The target was a DUF885 family protein from Paraglaciecola, and the sequence used may be only one domain of it. The site was a largely hydrophobic surface formed by several helices and an adjoining loop. The binder was a 64-residue miniprotein with two helices joined by a long loop.

Target sequence: MKNILSFLLLLVYSSCCLAQSSVQFDTLLEEIWQYEMSVKPISATGYGIYEFDDKLSDNSPEGLAAEDQQYRLFLTKLSQIEAKSLSRNEQITLLIQQQKLQNNIDQYHYHAHYMPLTSESGFHSDLAFLPRSTRFKNISDYQNYLARLNQFPHYFEQQIYWMKQGIATGFVQPKAVLIGFENSIRSFIHT

Starting binder: MTEEEKLKKEFKKLFKKAKKILKKAIERNNNDYFEKFLDTEDGKEYQKVMKEMMFNLIKLIKLL

Computed backbone of the complex, before any changes:
């Protein structure tokens, strides 16, 4: 009886420790997700998250630097979690999140923002497809979209600024990518 | 007038037209209309204007 009770108490303590660590990890994951949606409002709309439908991303030098700093902070916070205290599924999620954050940090460091267009996608397709993913159910939704539309000229100026930096530094897309880009635009015009 | 100035002027015209279409939709103040926007005459015109803006933007990018 004594050995059975001690075993049961150990199981309860172990379950409480795992639950505490799981809550701390889930809280950090939610913080990371909310931040990502806040700085990528077009992506948020595509996920059915309409909280940021009145916004576009801030692609200024200062805005991108602030994102890099925040991703580095999150990566540090994730590194402080004791992986042994997590379930196996949570350990897999931890590794995926660390890789995702490291990718964002690497893309900024290697000037991916200097080349905002590909042969099939870029800020042009994001804006062209945006109405299809936008919720249009009530007047508030339209007012949000109008506020977003009013930011388009500034958003385009930011993208052109980075493309000019790419030209000046040799970070440019291959000619084949630019041909595909032109063809994607022509397709949109004719449909 | 330079080609760049012509393209910037055309961009401003298209942008103003896109905003006018959205403001007109807001003035309707009708939830059924809001929900079906892309299939309305206004929604179709808006999508055409957006496509023309993207084409105009590509011409500007080619001048870089």
């Amino acid at each position: 009886m004594k050995n059975i009770l001690s075993f049961l108490l150990l199981l309860v303590y172990s379950s409480c420790c795992l639950a505490q660590s799981s809550v701390q990890f889930d809280t950090l994951l939610e913080e990371i997700w909310q931040y990502e949606m806040s700085v990528k409002p077009i992506s948020a709309t595509g996920y059915g998250i309409y909280e940021f439908d009145d916004k576009l991303s801030d692609n200024s030098p200062e805005g991108l630097a602030a994102e890099d700093q925040q991703y580095r902070l999150f990566l540090t916070k994730l590194s402080q979690i004791e992986a042994k205290s997590l379930s196996r599924n949570e350990q897999i999620t931890l590794l995926i999140q660390q890789q995702k954050l490291q990718n964002n940090i690497d893309q900024y460091h290697y000037h991916a923002h200097y080349m905002p267009l590909t042969s099939e996608s870029g800020f042009h397709s994001d804006l062209a497809f945006l109405p299809r993913s936008t919720r249009f159910k009530n007047i508030s939704d339209y007012q949000n979209y109008l506020a977003r539309l009013n930011q388009f000229p500034h958003y385009f100026e930011q993208q052109i600024y980075w493309m000019k930096q790419g030209i000046a530094t040799g970070f440019v897309q291959p000619k084949a990518v630019l041909i595909g880009f032109e063809n994607s635009i022509r397709s949109f015009i004719h449909t | 007038m330079t080609e760049e100035e012509k393209l910037k002027k055309e961009f401003k015209k298209l942008f103003k037209k896109a905003k006018k279409i959205l403001k007109k939709a807001i003035e309707r103040n009708n939830n059924d209309y809001f929900e079906k926007f892309l299939d309305t005459e206004d929604g179709k015109e808006y999508q055409k204007v957006m496509k023309e803006m993207m084409f105009n933007l590509i011409k500007l990018i080619k001048l870089l």

All structures and effects described here were computed, and none was confirmed by experiment.

Residues numbered above 100 belong to the target. At the start, the binder's first helix lay along target residues I139 to F156, its loop passed P131, F136 and Y142, and its second helix reached H124, F181, I185 and I189. Each variant was compared with the reference, the best design up to that point.

The first variant, N29->A, sharply reduced predicted binding. N29, in the binder's loop, had only grazed the target's I139, yet with alanine there the binder could not be placed confidently. So marginal a contact did not explain the loss, though an effect on loop shape was possible.

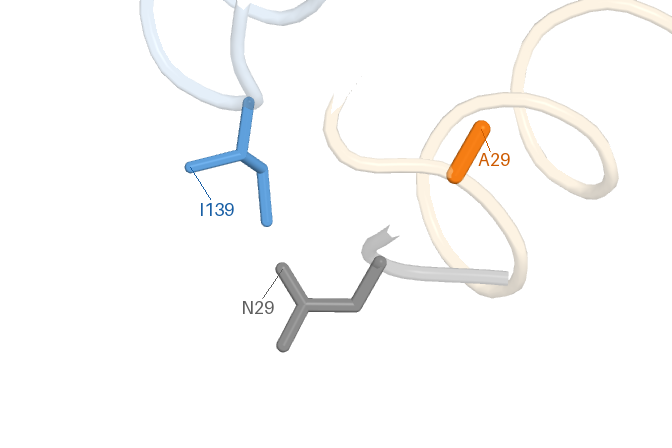
N29->A laid onto the reference pose near target I139, with the old side chain gray, the new one orange and target residues blue. The close-ups each come from a single predicted structure, whose polar contacts are dashed; the discussion ignores those that don't recur across predictions.

I26->L/K62->A left predicted binding essentially unchanged. In the first helix, leucine kept the isoleucine's packing against the target's I139 and Y142 but gave up Q143 and L146. In the second, alanine removed the salt bridge to target E182. Those lost contacts appeared dispensable here.

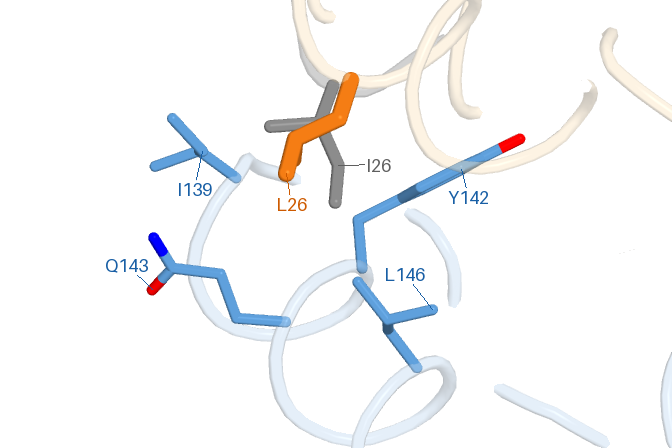
I26->L with target I139, Y142, Q143 and L146.

F37->R was predicted to impair binding severely. The phenylalanine had rested against the target's F136 and Y142, whereas arginine found no stable partner, and nearby F34 lost target N138 and I139. A charged side chain was probably a poor replacement for a ring in this aromatic cluster.

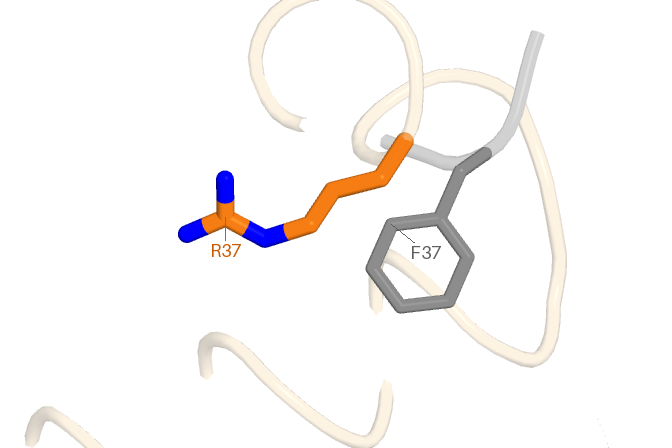
F37->R with the old binder laid onto the new pose, where no target residue is close enough to be drawn.

With Y46->W/L64->M, predicted binding fell steeply and the pose became uncertain. Y46, in the second helix, had packed on and hydrogen-bonded to the target's Y145, while the terminal L64 had lain against I160, M163 and K164. Tryptophan is bulkier and lacks the hydroxyl, and methionine is more flexible than leucine, so either could have been responsible.

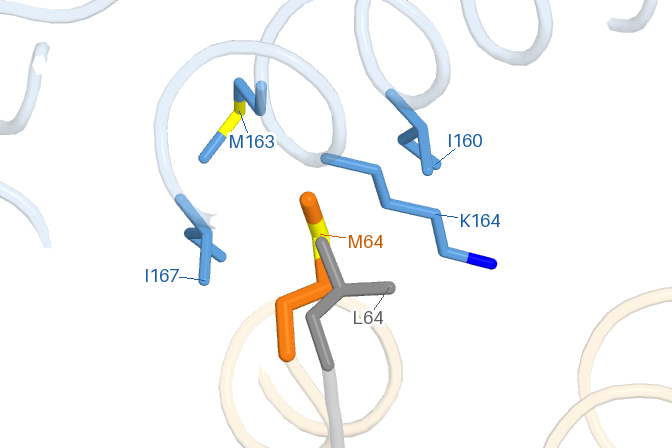
L64->M with target I160, M163, K164 and I167.

N29->L/F34->I/E35->W/L64->I also greatly reduced predicted binding, leaving no reliable pose. F34 had packed on the target's N138, I139 and Y142 and made a backbone hydrogen bond to Y142, and the backbone of E35 had paired with that of target F136. With much of the loop altered along with the terminus, no single cause could be assigned.

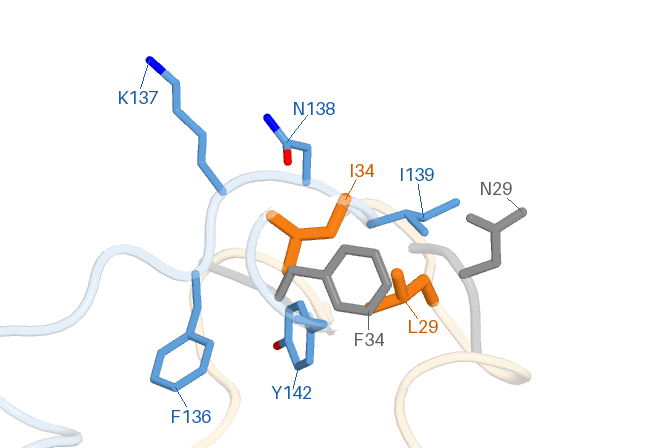
F34->I and N29->L with target F136, K137, N138, I139 and Y142.

Y33->F/E35->Q was predicted to weaken binding substantially. Either ring at position 33 merely brushed the target's Y142, but Q35 no longer made the backbone hydrogen bond to F136. The binder's F34 shifted from target N138 and I139 to P131 and F136, suggesting that these conservative substitutions had repositioned the loop.

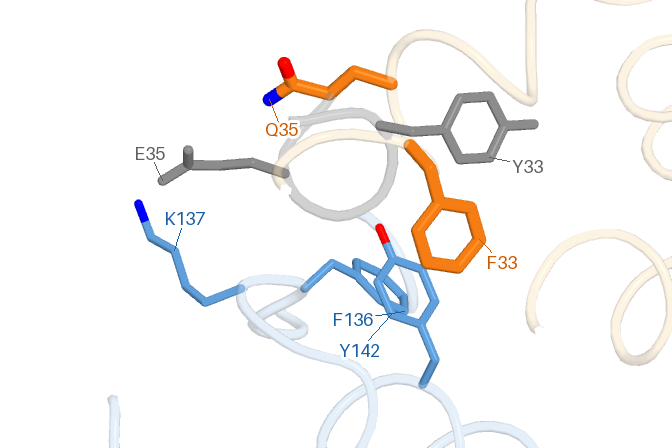
Y33->F and E35->Q with target F136, K137 and Y142.

L57->T improved predicted binding and became the reference. The leucine, in the second helix, had packed on the target's F156, whereas threonine lay against F123 and H124. Along the same helix, M50, M53 and M54 gained contacts with target A128, L127 and S125, respectively, while K51 and K62 lost packing on I189 and E182. The smaller side chain may have let the helix settle closer to the target segment from F123 to A128.

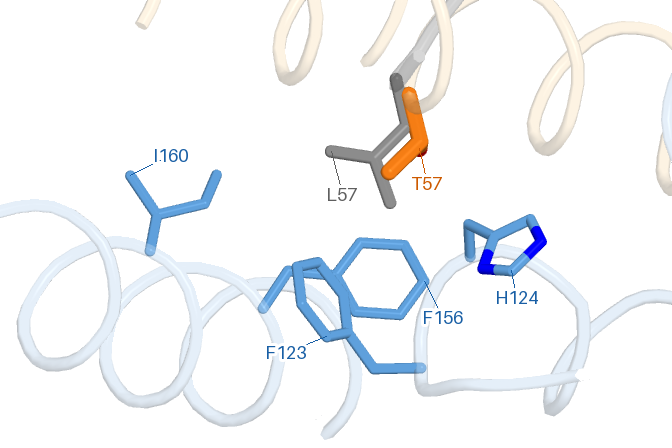
L57->T with target F123, H124, F156 and I160.

Predicted binding dropped heavily with F55->V/I58->E/L60->E/I61->E, and no dependable pose emerged. F55 had contacted the target's I189, I58 had met H124 and I185, and L60 had touched I160. I61 had nestled among target L117, F123, H124 and F181. Burying glutamates against this mostly nonpolar surface was probably costly, although the smaller valine may have contributed.

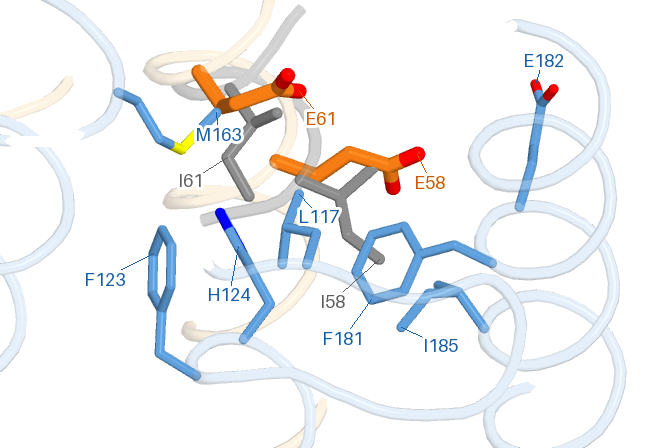
I61->E and I58->E with target L117, F123, H124, M163, F181, E182 and I185.

A18->G/N31->I/E35->K/L64->I likewise brought a large reduction in predicted binding, with no confident placement. A18 had made no steady contact and N31 had only skimmed the target's K137 and N138. E35 had bonded to the backbone of target F136 and packed on K137, and L64 had covered I160, M163 and K164. Glycine could have destabilized the first helix, or the new lysine could have been repelled by K137, but neither effect was isolated.

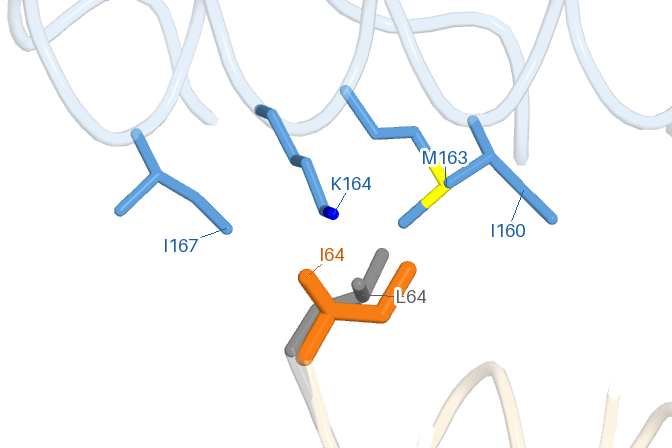
L64->I with target I160, M163, K164 and I167.

For N29->L/K62->E, predicted binding was much reduced and the pose was again unresolved. In this reference, N29 packed on the target's I139 and K62 barely reached I185. Since alanine had been tolerated at 62 in an earlier pair, repulsion between the new glutamate and target E182 was a plausible explanation.

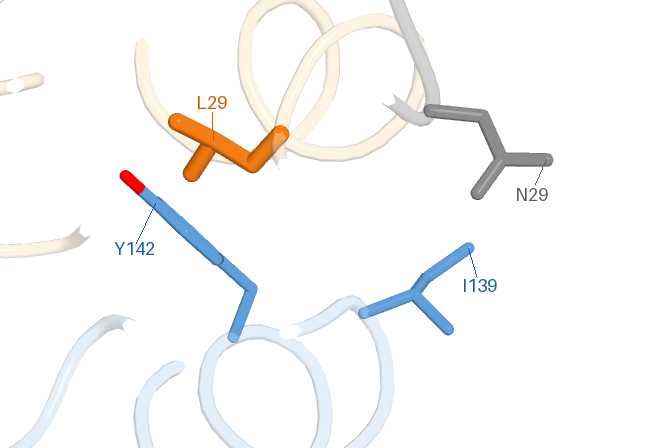
N29->L laid onto the reference pose near target I139 and Y142.

N29->L/F34->Y/M50->L/K51->H was predicted to improve binding, and all four substitutions were carried forward. L29 packed on the target's Y142 as well as I139, while Y34 left the phenylalanine's former partners for K137. L50 kept target L127 and A128 and added P131, and H51 traded packing on F188 for light contact with A128 and F129. Leucine may have covered the nonpolar patch that position 34 vacated, though the gain belonged to the set as a whole. Evidently L29, present in two earlier losses, was acceptable in the right surroundings.

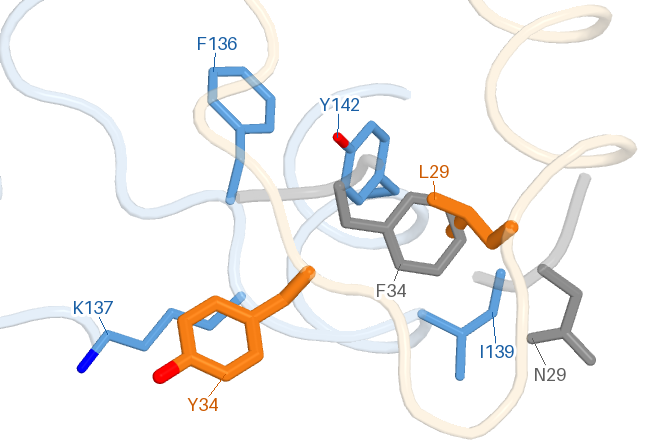
F34->Y and N29->L with target F136, K137, I139 and Y142, the old binder laid onto the new pose.

K19->D/L29->M/Y34->F/F55->Y strongly impaired predicted binding and yielded no trustworthy pose. K19, in the first helix, had packed on the target's L149 and hydrogen-bonded to N150, a reach that the short aspartate probably lacked. The other substitutions altered residues facing target I139 and Y142, K137, and F188 and I189, so the cause remained open.

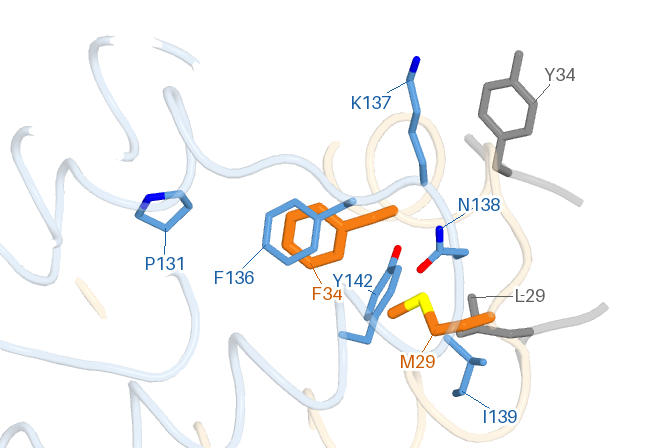
Y34->F and L29->M laid onto the reference pose near target P131, F136, K137, I139 and Y142.

A large loss of predicted binding followed Y34->L/L38->G. Y34 had leaned on the target's K137 and L38 on P131 and R132, and neither replacement held a stable contact. The binder's Y46 and F55 also lost target L149 and F188, respectively. Removing this packing while adding a flexible glycine probably loosened the loop.

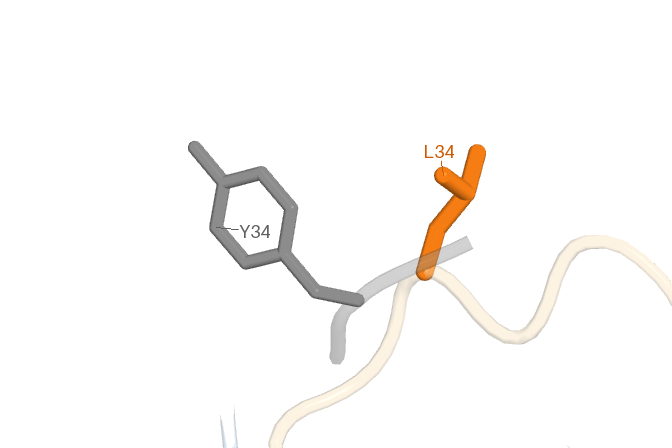
Y34->L with the old binder laid onto the new pose, where no target residue is close enough to be drawn.

With K36->D/K59->Q, predicted binding was improved, and this variant became the reference. Position 36, in the loop, made no steady contact before or after. K59, in the second helix, had made none either, but Q59 hydrogen-bonded to the target's E182. In the first helix, K19, L22 and A25 gained packing on target L146, L149 and Y142, respectively, although the bonds from E4 to target K164 and from K19 to N150 were lost. The new hydrogen bond may have helped, but an indirect effect of D36 could not be excluded.

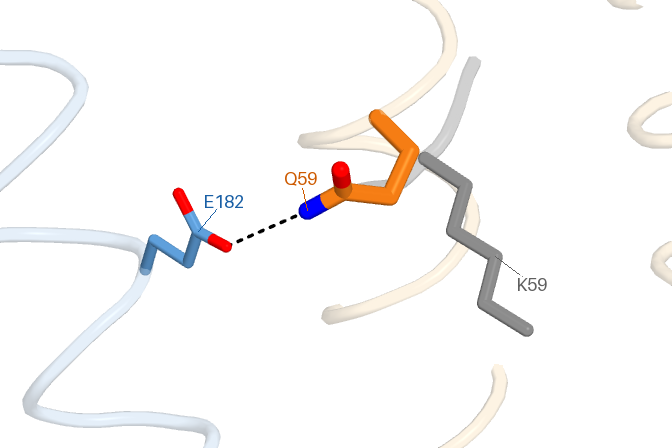
K59->Q with target E182.

L38->R/F55->M made no appreciable difference to predicted binding and was not kept. Arginine preserved the leucine's packing on the target's P131 and R132, added F136 and hydrogen-bonded to the backbone of R132. Methionine retained only target I185, where the phenylalanine had also covered E182, R186 and I189. A gain in the loop may have offset a loss in the helix.

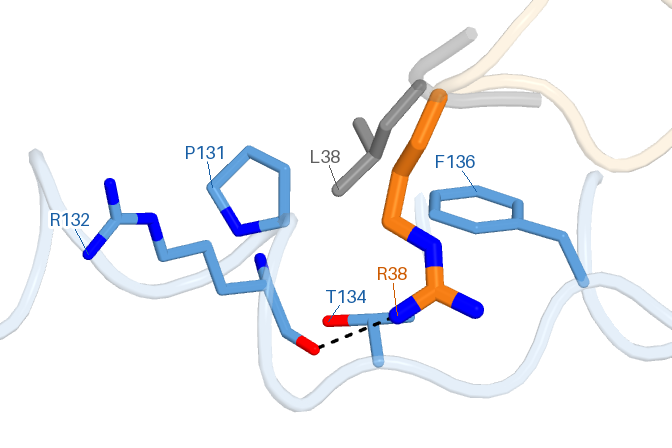
L38->R with target P131, R132, T134 and F136.

Predicted binding was about the same with H51->R, so the reference stood. H51 had by then acquired a hydrogen bond to the backbone of target A128 and packed on A128 and F188, whereas arginine kept only F188. The A128 contacts therefore seemed nonessential.

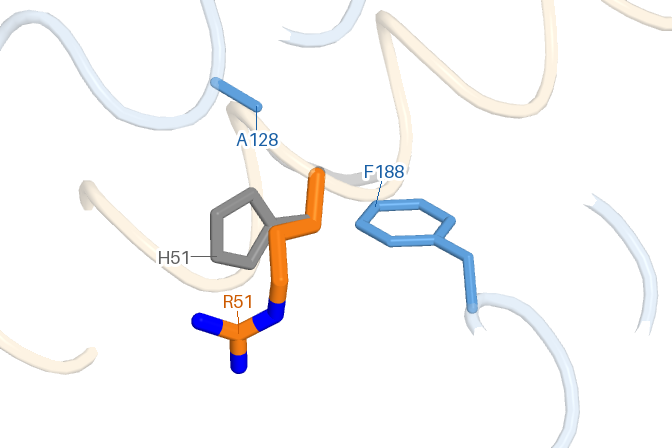
H51->R with target A128 and F188.

The best design overall was the reference established by K36->D/K59->Q, carrying N29->L/F34->Y/K36->D/M50->L/K51->H/L57->T/K59->Q relative to the start. Its predicted binding was greatly improved, and its interface was modelled with confidence.

Final binder: MTEEEKLKKEFKKLFKKAKKILKKAIERLNNDYYEDFLDTEDGKEYQKVLHEMMFNTIQLIKLL

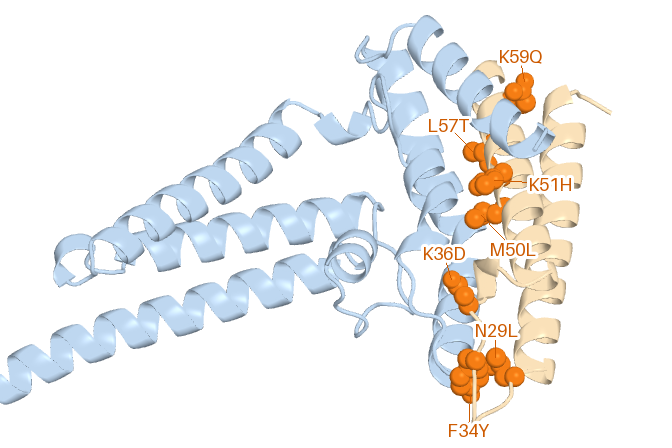
The final complex, with the target pale blue, the binder pale orange and the side chains that differ from the start shown as orange spheres.

For this target, the predictions favored nonpolar packing from both helices and the loop between them. In the first helix, F11, F15 and L22, all unvaried, lay along the target from Y145 to F156, and isoleucine or leucine at 26 met I139 and Y142. In the loop, the clearest preference was for the F37 ring against target F136 and Y142. Leucine at 29 and tyrosine at 34 were favored as part of a set, and position 38 accepted leucine or arginine against target P131 and R132.

In the second helix, the predictions favored the small T57 beside target F123, with hydrophobic residues at 50, 54, 55, 58 and 61 covering the surface around H124, A128, F181 and I185. Histidine or arginine served at 51, and the polar Q59 suited target E182. The models argued against arginine at 37 and alanine at 29 and, less directly, against glutamates at 58, 60, 61 and 62 or glycine at 38. Every variant that replaced E35, Y46 or L64 was predicted to bind far worse, so keeping them looked prudent, although none was tested alone.